# Redesigning an antibody Fv against a DUF6429 protein

The starting design is an antibody Fv that sits on the strands and loops of a DUF6429 domain-containing protein from Effusibacillus. All structures and binding effects here are computed, and only experiments could confirm them.

Target sequence: MKDEDVHLKQHIKELTLLLLYLNSWMEKEWGFEYRRSWKGYDFGALNELAEEGVITDSRRSKSVGITEAGEKKAKELMKKYLME

Starting design: VH: QVQLVESGGGVVQPGRSLRLSCAASGFTSRETTMHWVRQAPGKGLEWVAVISISGNSISYIESVKGRFTISRDNSKNTLYLQMNSLRVEDTAVYYCALAEMYNNQITVNWGQGTLVTVSS VL: DVVMTQSPLSLAVTLGQPASISCRSTQSLLDGDGDYNFNWFQQRPGQSPRRLIYKASIRDSGVPDRFSGSESGTDFTLKISRVEAEDVGLYYCMQVYHDPPTFGQGTKVEIK

Structure prediction before any mutation:
Amino acid sequence: MKDEDVHLKQHIKELTLLLLYLNSWMEKEWGFEYRRSWKGYDFGALNELAEEGVITDSRRSKSVGITEAGEKKAKELMKKYLME
Amino acid sequence: QVQLVESGGGVVQPGRSLRLSCAASGFTSRETTMHWVRQAPGKGLEWVAVISISGNSISYIESVKGRFTISRDNSKNTLYLQMNSLRVEDTAVYYCALAEMYNNQITVNWGQGTLVTVSS
Amino acid sequence: DVVMTQSPLSLAVTLGQPASISCRSTQSLLDGDGDYNFNWFQQRPGQSPRRLIYKASIRDSGVPDRFSGSESGTDFTLKISRVEAEDVGLYYCMQVYHDPPTFGQGTKVEIK
Repeated sequence: MKDEDVHLKQHIKELTLLLLYLNSWMEKEWGFEYRRSWKGYDFGALNELAEEGVITDSRRSKSVGITEAGEKKAKELMKKYLME
Repeated sequence: QVQLVESGGGVVQPGRSLRLSCAASGFTSRETTMHWVRQAPGKGLEWVAVISISGNSISYIESVKGRFTISRDNSKNTLYLQMNSLRVEDTAVYYCALAEMYNNQITVNWGQGTLVTVSS
Repeated sequence: DVVMTQSPLSLAVTLGQPASISCRSTQSLLDGDGDYNFNWFQQRPGQSPRRLIYKASIRDSGVPDRFSGSESGTDFTLKISRVEAEDVGLYYCMQVYHDPPTFGQGTKVEIK
């Protein structure tokens, strides 16, 4: 994979996490409070994010969970992509 | 195999205090909530309180607010309920329940209960 | 608080016959994923509660297939297709979506 393709894939993955976070909602069940977001992005990017531990994914669910690490990372990405 | 063992129940007079404990073992999830649920003799189940793994999210039913304090010690995997200013209507079997989150699924296990009797 | 109302409160059933228990919630229990955060519990005489059904219709691990749950809006139903002797006890519905979590009043199932 060429260097340009690697950088583009990294940006796509980062922007995917950021969009998941920005479109997320909170759920509560049995005293758990957790953040969820609809699937609707490239499955390759979602799989990589799950492998990195920033989201959780289940094939039975229409949504992914955003982990504590994923929230932290998404807040960093807000500074990278949305600060002016 | 998840096991929950409650202790600390007994007979006390109104206005006195008791501290319940629940020792948990055999669970593998790093994300749990712990609950107290009580059942007055011959009556139905009543949820009482919950505490998150961090201890930062705590909730109670209204009738026990200001009198009961839920806490947990994660190094001992033990849940506590400090019950102050006990009333006759607090008489119940108190159950400990553990909710575990794993892969977006929640499992729930219950202890055997400990009896608290508040009477003169 | 969300009120969970069970019917009937007592049920006497002949062995091998079906039983049906209803529960109604005063508020929606449907979450953002489209799942119902609603449970059925069984409490056999002298025992602690055991979850039978979660998400309104999914049997918990080790629960016999004669137990089934269904929903319509805020109305929920537990069915036992053929009652066995070990099914005697109390049955509770419970919502776990709204604070505080709340139980129904309980339904006592007996063999007649």

Numbering is sequential along each chain rather than by an antibody scheme. Binder residues are labelled VH or VL, and unlabelled residues belong to the target.

The target's Trp30 lies among VH His35, VH Ile106, VH Val108, VL Phe41, VL Met94 and VL Val96. Its backbone hydrogen-bonds to VH Thr33, VH His35 and VL Val96. Nearby, Phe32 rests against CDR-H1 and CDR-H3, while charged and polar binder residues meet Glu27, Lys28, Glu29 and Arg36.

## Variant 1

Q: VL Asp33 forms a salt bridge with Arg36 and a hydrogen bond with Ser63, while VL Tyr54 and VL Ile58 make no lasting contact. What comes of VL Asp33 to Asn, VL Tyr54 to Asp and VL Ile58 to Trp?

A: The variant is predicted to strengthen binding and becomes the current lead. VL Asn33 keeps the Ser63 bond but loses the salt bridge. VL Asp54 lies near the like-charged Glu29, and VL Trp58 finds no steady partner. Elsewhere, VL Asn39 gains a hydrogen bond to Trp30, which may help, but these mixed changes do not clearly explain the gain.

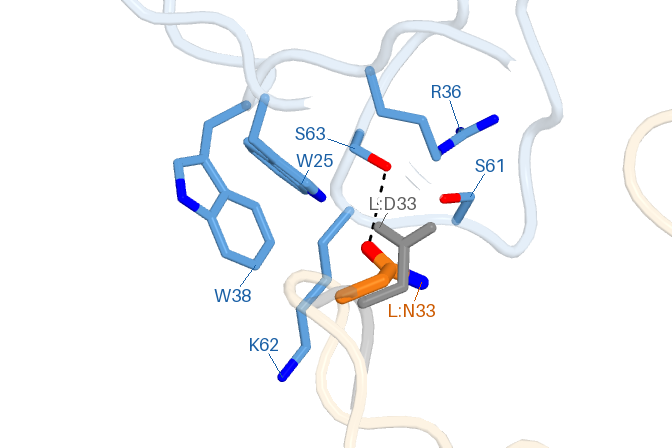
VL Asp33 to Asn near Arg36 and Ser63, with the old side chain gray, the new one orange and target residues blue. The close-ups each come from a single predicted structure, whose polar contacts are dashed; the description keeps to bonds found in a majority of the models.

## Variant 2

Q: VH Asn104 hydrogen-bonds to Arg36, VL Asp31 lies against Glu27, and VL Asn33 bonds to Ser63. How do VH Asn104 to Leu, VL Asp31 to Pro and VL Asn33 to Phe fare?

A: Predicted binding is about unchanged, so the current lead stays. VH Leu104 contacts Arg36, Thr56, Val64 and Gly65, VL Pro31 still touches Glu27, and VL Phe33 meets Trp38. New packing and relief of charge repulsion may offset the lost hydrogen bonds, including the one from the VL Gly32 backbone to Glu27.

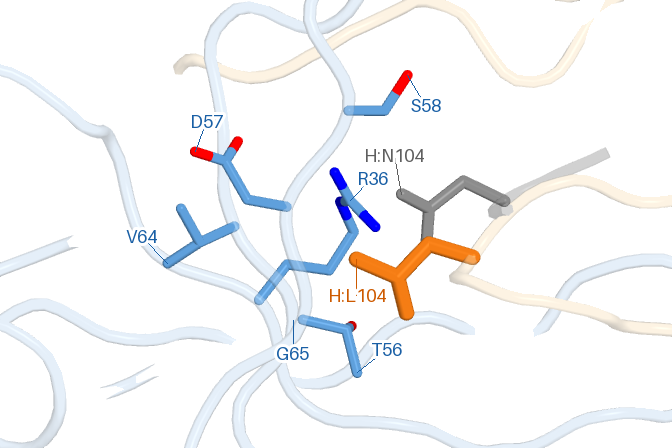
VH Asn104 to Leu, with Arg36, Thr56, Val64 and Gly65.

## Variant 3

Q: VH Ile106 touches Glu29, Trp30 and Phe32, VL Gly32 bonds through its backbone to Glu27, and VL Asn33 bonds to Ser63. What follows from VH Ile106 to Pro, VL Gly32 to Tyr and VL Asn33 to Gln?

A: These edits are predicted to weaken binding and are dropped. VL Gln33 reaches Trp38 and bonds to Ser61 and Ser63. However, VH Pro106 loses Phe32, and VL Tyr32 trades the Glu27 bond for contact with Trp25. Either loss could outweigh the additions.

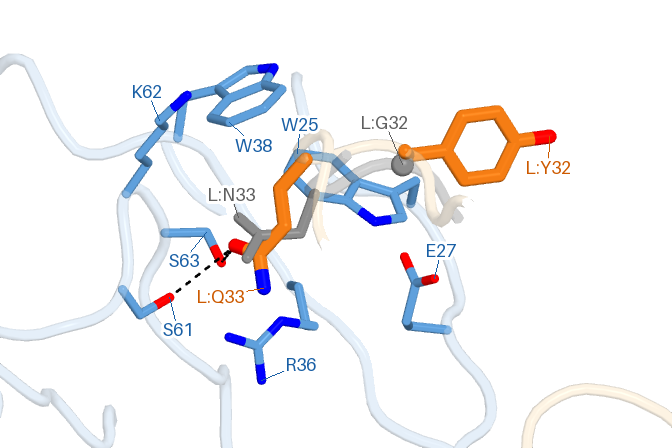
VL Asn33 to Gln and VL Gly32 to Tyr, with Trp25, Glu27, Trp38, Ser61 and Ser63.

## Variant 4

Q: VH Ala99 touches Phe32, VH Asn103 grazes Ser58, and VL Asn33 bonds to Ser63. What do VH Ala99 to Trp, VH Asn103 to Leu and VL Asn33 to Asp do?

A: The model predicts weaker binding, and the current lead stands. VL Asp33 restores the Arg36 salt bridge, while VH Leu103 has no stable contact. VH Trp99 meets Trp30, the pose shifts, and VH Thr33 and VH His35 lose their bonds to the Trp30 backbone. The large indole probably pushes that loop out of place.

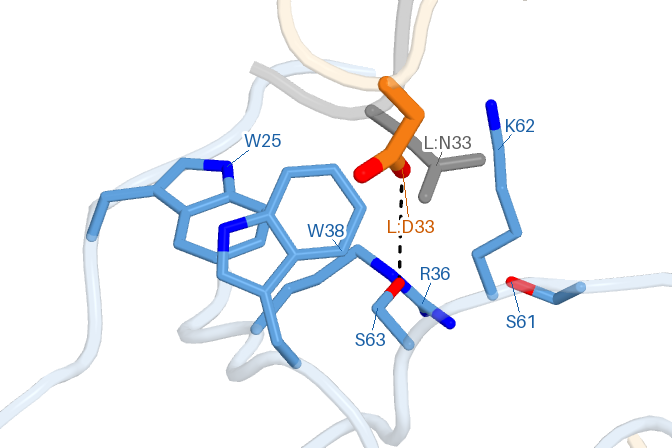
VL Asn33 to Asp, with Arg36, Trp38 and Ser63.

## Variant 5

Q: VH Ser57 only brushes Glu33, and VH Ala99 sits against Phe32. What happens with VH Ser57 to Val and VH Ala99 to Tyr?

A: The pair is predicted to weaken binding greatly and is discarded. No reliable complex emerges, so new contacts cannot be read. Crowding by a tyrosine ring near Trp30 and Phe32 is plausible, though the valine may contribute.

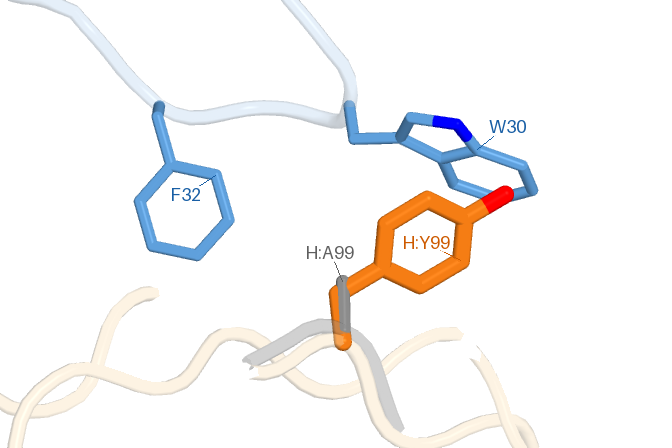
VH Ala99 to Tyr near Trp30 and Phe32, with the variant laid onto the earlier design's pose.

## Variant 6

Q: VH Ala99 contacts Phe32, VL Asn33 bonds to Ser63, and VL Val96 touches Trp30 and bonds to its backbone. What about VH Ala99 to Tyr, VL Asn33 to Val and VL Val96 to Glu?

A: Predicted binding falls sharply, and nothing is kept. The model cannot place this Fv with confidence. Tyrosine at VH 99 is again a suspect, but the valine side chain cannot hydrogen-bond to Ser63, and glutamate would put a negative charge beside Trp30 and Glu29.

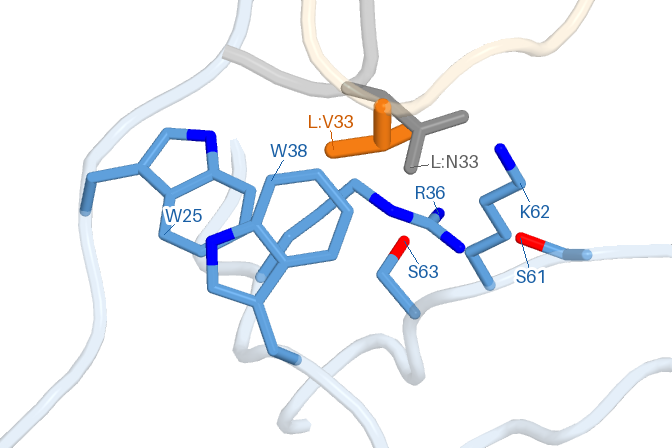
VL Asn33 to Val, with Trp38, Ser61 and Ser63.

## Variant 7

Q: VH Ile106 lies against Glu29, Trp30 and Phe32, and VL Asn37 touches Glu29. How does the design respond to VH Ile106 to Tyr and VL Asn37 to Tyr?

A: It is predicted to bind far more weakly, so the current lead remains. No dependable pose is found. Both rings would have to fit around Glu29, where there may be too little room for one or both.

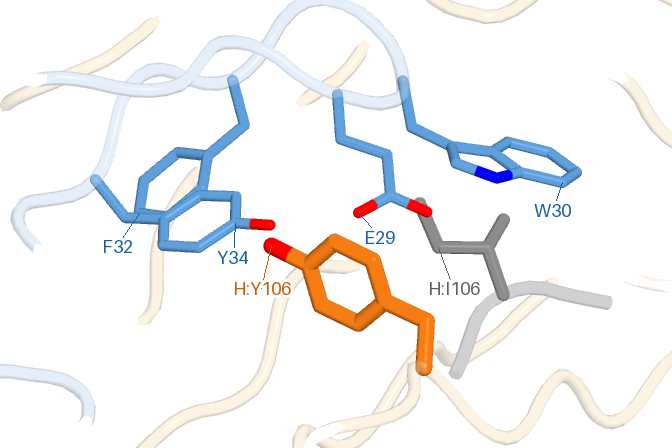
VH Ile106 to Tyr, with Glu29, Trp30, Phe32 and Tyr34.

## Variant 8

Q: VH Thr32 skims Phe32, the VL Gly32 backbone bonds to Glu27, and VL Asn33 bonds to Ser63. What results from VH Thr32 to Asp, VL Gly32 to Asp and VL Asn33 to Thr?

A: This set is predicted to weaken binding and is set aside. VH Asp32 remains marginal. VL Asp32 touches Trp25 but loses the backbone bond and brings a like charge near Glu27, while VL Thr33 touches Ser63 without bonding. Repulsion and lost hydrogen bonds are the likely costs.

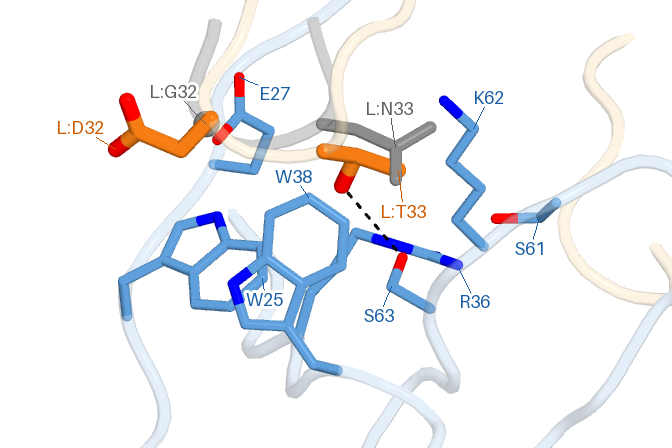
VL Asn33 to Thr and VL Gly32 to Asp, with Trp25, Glu27 and Ser63.

## Variant 9

Q: VH Ala99 meets Phe32, VL Gly32 bonds to Glu27, and VL Met94 rests against Trp30. Where do VH Ala99 to Asp, VL Gly32 to Asn and VL Met94 to Trp lead?

A: Much weaker binding is predicted, and the edits are dropped. VL Asn32 keeps the backbone bond and adds a side-chain bond to Glu27. VH Asp99 bonds to Trp30 but sits near the acidic Glu29, and VL Trp94 still touches Trp30. The pose shifts, breaking the bonds from VH Thr33 and VH His35 to the Trp30 backbone. Added charge or bulk probably disturbs this pocket.

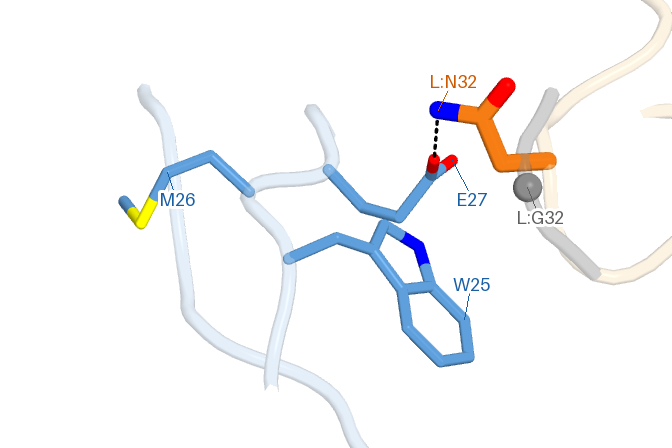
VL Gly32 to Asn, with Trp25, Met26 and Glu27.

## Variant 10

Q: VH Val50 grazes Gly31, VL Asp31 lies against Glu27, and VL Lys55 forms a salt bridge with Glu29. What is the effect of VH Val50 to Tyr, VL Asp31 to Tyr and VL Lys55 to Arg?

A: Together they are predicted to weaken binding, leaving the current lead in place. VH Tyr50 contacts Gly31, and VL Tyr31 touches Glu27 and bonds to the Lys28 backbone. Yet VL Arg55 loses the salt bridge despite keeping the charge, and VL Gly32, VL Asn33 and VL Asn39 lose their hydrogen bonds. The new packing apparently cannot replace these polar contacts.

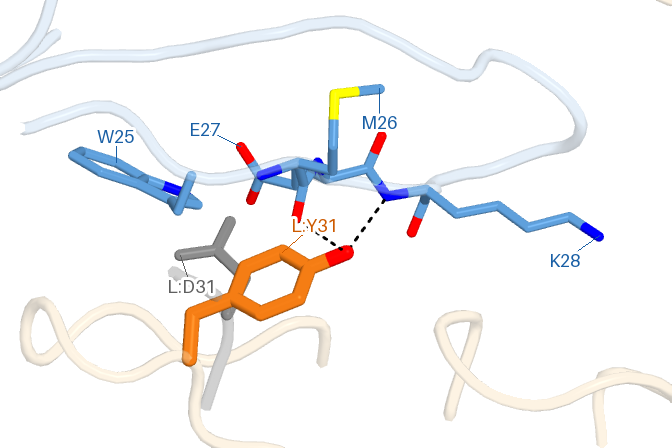
VL Asp31 to Tyr near Glu27 and Lys28, with the old binder laid onto the new pose.

## Variant 11

Q: In the current lead, VH Glu31 only brushes Phe32, and VH Asn104 touches and hydrogen-bonds to Arg36. What comes of VH Glu31 to Asn and VH Asn104 to Asp?

A: The pair is predicted to strengthen binding, and this variant becomes the current lead. VH Asn31 settles against Phe32. VH Asp104 forms a salt bridge with Arg36, bonds to Thr56 and touches Ser58. Aspartate offers the arginine an opposite charge with little change in shape, which probably helps, although neither edit is tested alone.

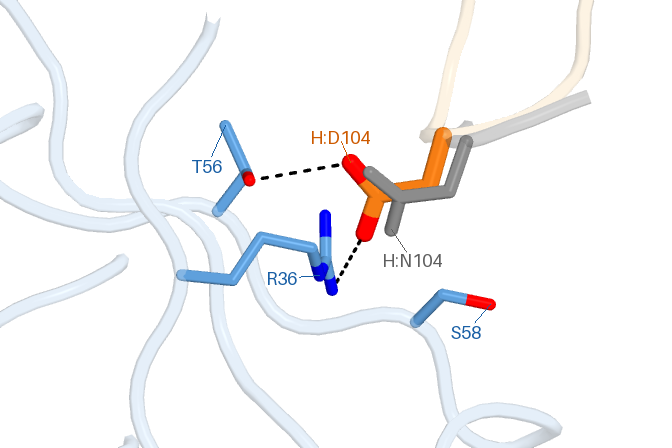
VH Asn104 to Asp, with Arg36, Thr56 and Ser58.

## Variant 12

Q: VH Val108 touches Trp30, VL Asp54 is near Glu29, and VL Val96 touches Trp30 and bonds to its backbone. How do VH Val108 to Ile, VL Asp54 to Tyr and VL Val96 to Thr fare?

A: Binding is predicted to stay about the same, and the edits are not adopted. VH Ile108 still meets Trp30, and VL Tyr54 removes the like-charge pairing. VL Thr96 touches Glu29 and Trp30 and hydrogen-bonds to Glu29. However, it loses the Trp30 backbone bond, and VL Asn39 also lets go of Trp30, so gains and losses may cancel.

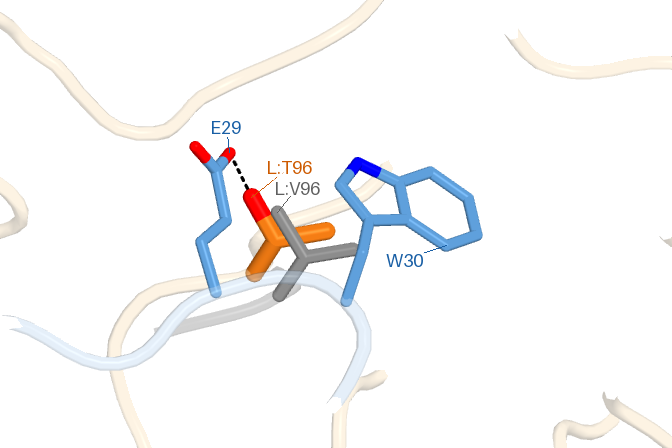
VL Val96 to Thr, with Glu29 and Trp30.

## Variant 13

Q: VH Val50 has slight contact with Gly31, as does VL Tyr97 with Glu27 and Lys28. What happens with VH Val50 to Ser and VL Tyr97 to Trp?

A: The variant is predicted to weaken binding and is not kept. VH Ser50 loses touch with the target, while VL Trp97 lies more closely against Glu27 and Lys28. VH Ser57 and VL Asn33 even gain hydrogen bonds, so the contacts do not explain the decline.

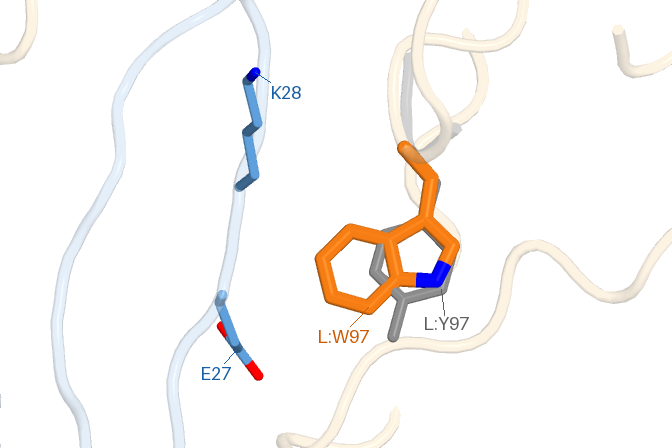
VL Tyr97 to Trp, with Glu27 and Lys28.

## Variant 14

Q: VL Asp54 is near Glu29, VL Val96 touches and bonds to Trp30, and VL Tyr97 skims Glu27 and Lys28. What follows from VL Asp54 to Tyr, VL Val96 to Thr and VL Tyr97 to Arg?

A: These edits are predicted to strengthen binding and give the new current lead. As in variant 12, the like-charge pairing disappears and VL Thr96 bonds to Glu29, with the same losses at Trp30. VL Arg97 only grazes Glu27, but its charge may suit this acidic patch. The difference from variant 12 could reflect either that arginine or the retained VH Val108.

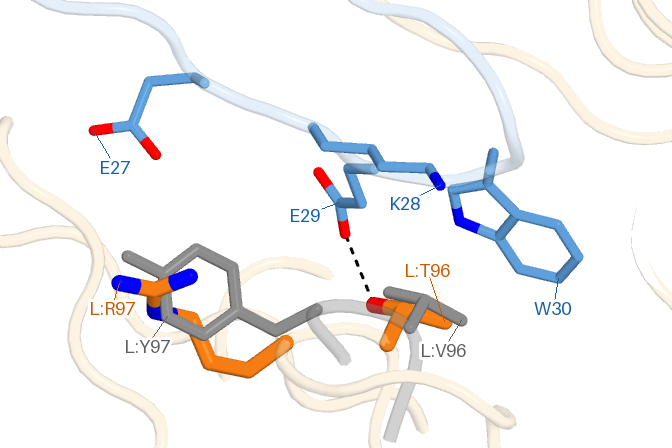
VL Val96 to Thr and VL Tyr97 to Arg, with Glu27, Lys28, Glu29 and Trp30.

## Variant 15

Q: VH Ala99 touches Phe32, and VL Asp31 lies against the like-charged Glu27. What do VH Ala99 to Val and VL Asp31 to Gly do?

A: Predicted binding weakens, and the current lead stays. VL Gly31 hardly reaches Glu27, which gains a salt bridge with VL Arg97. VH Val99 contacts Trp30 and Phe32, but VH Ile106 loses Glu29 and Phe32. Even this modest extra bulk may displace a neighbour, though the glycine could also loosen CDR-L1.

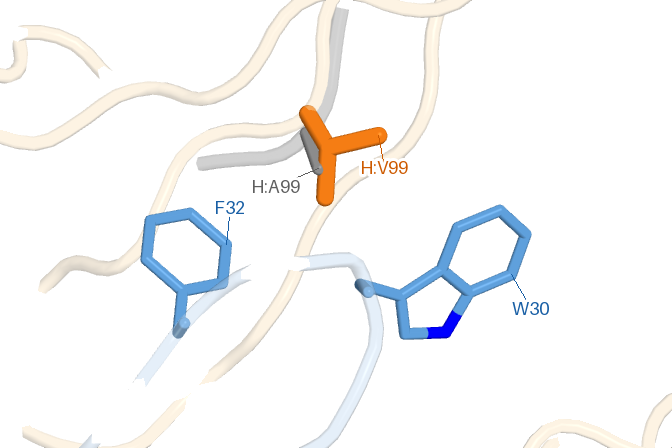
VH Ala99 to Val, with Trp30 and Phe32.

## The best design

Variant 14 is the best overall and is predicted to bind far more strongly than the start, with moderate confidence in its modelled interface. It carries VH Glu31 to Asn, VH Asn104 to Asp, VL Asp33 to Asn, VL Ile58 to Trp, VL Val96 to Thr and VL Tyr97 to Arg. In this model, VL Asn33 bonds to Ser61 and Ser63, and VL Trp58 rests against Arg60.

Final design: VH: QVQLVESGGGVVQPGRSLRLSCAASGFTSRNTTMHWVRQAPGKGLEWVAVISISGNSISYIESVKGRFTISRDNSKNTLYLQMNSLRVEDTAVYYCALAEMYNDQITVNWGQGTLVTVSS VL: DVVMTQSPLSLAVTLGQPASISCRSTQSLLDGNGDYNFNWFQQRPGQSPRRLIYKASWRDSGVPDRFSGSESGTDFTLKISRVEAEDVGLYYCMQTRHDPPTFGQGTKVEIK

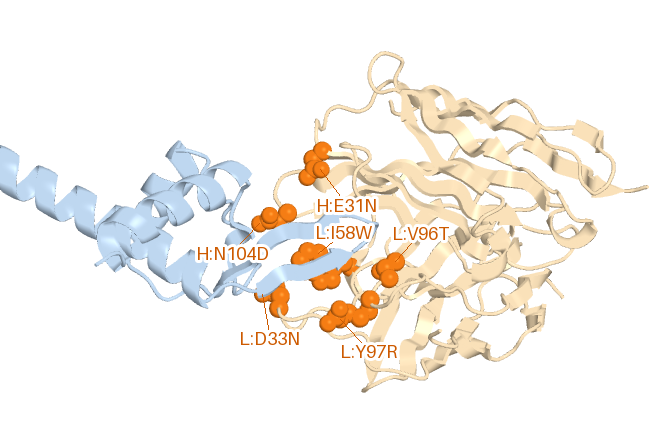
The whole final complex, with the target pale blue, the binder pale orange and side chains that differ from the start as orange spheres.

## What this target wants

The predictions favor a close-fitting, largely nonpolar pocket for Trp30 and Phe32. That means a small alanine at VH 99, aliphatic side chains at VH 106 and VH 108, and VH Met101, VL Phe41 and VL Met94 completing the walls. VH Thr33 and VH His35 hold the Trp30 backbone with hydrogen bonds.

Around the pocket, they favor matched polar groups: an acid at VH 104 for Arg36, another at VL 99 for Lys28, a hydroxyl at VL 96 for Glu29, and an amide at VL 33 for Ser61 and Ser63. Glycine at VL 32 supplies a backbone bond to Glu27, and a positive charge at VL 97 may help.

Because edits come in groups, these preferences are inferences. The predictions argue most consistently against enlarging or charging VH 99. They also suggest caution with replacing VH Ile106 or VL Gly32, adding acids near Glu27 and Glu29, and gaining contacts at the expense of the bonds from VH to the Trp30 backbone.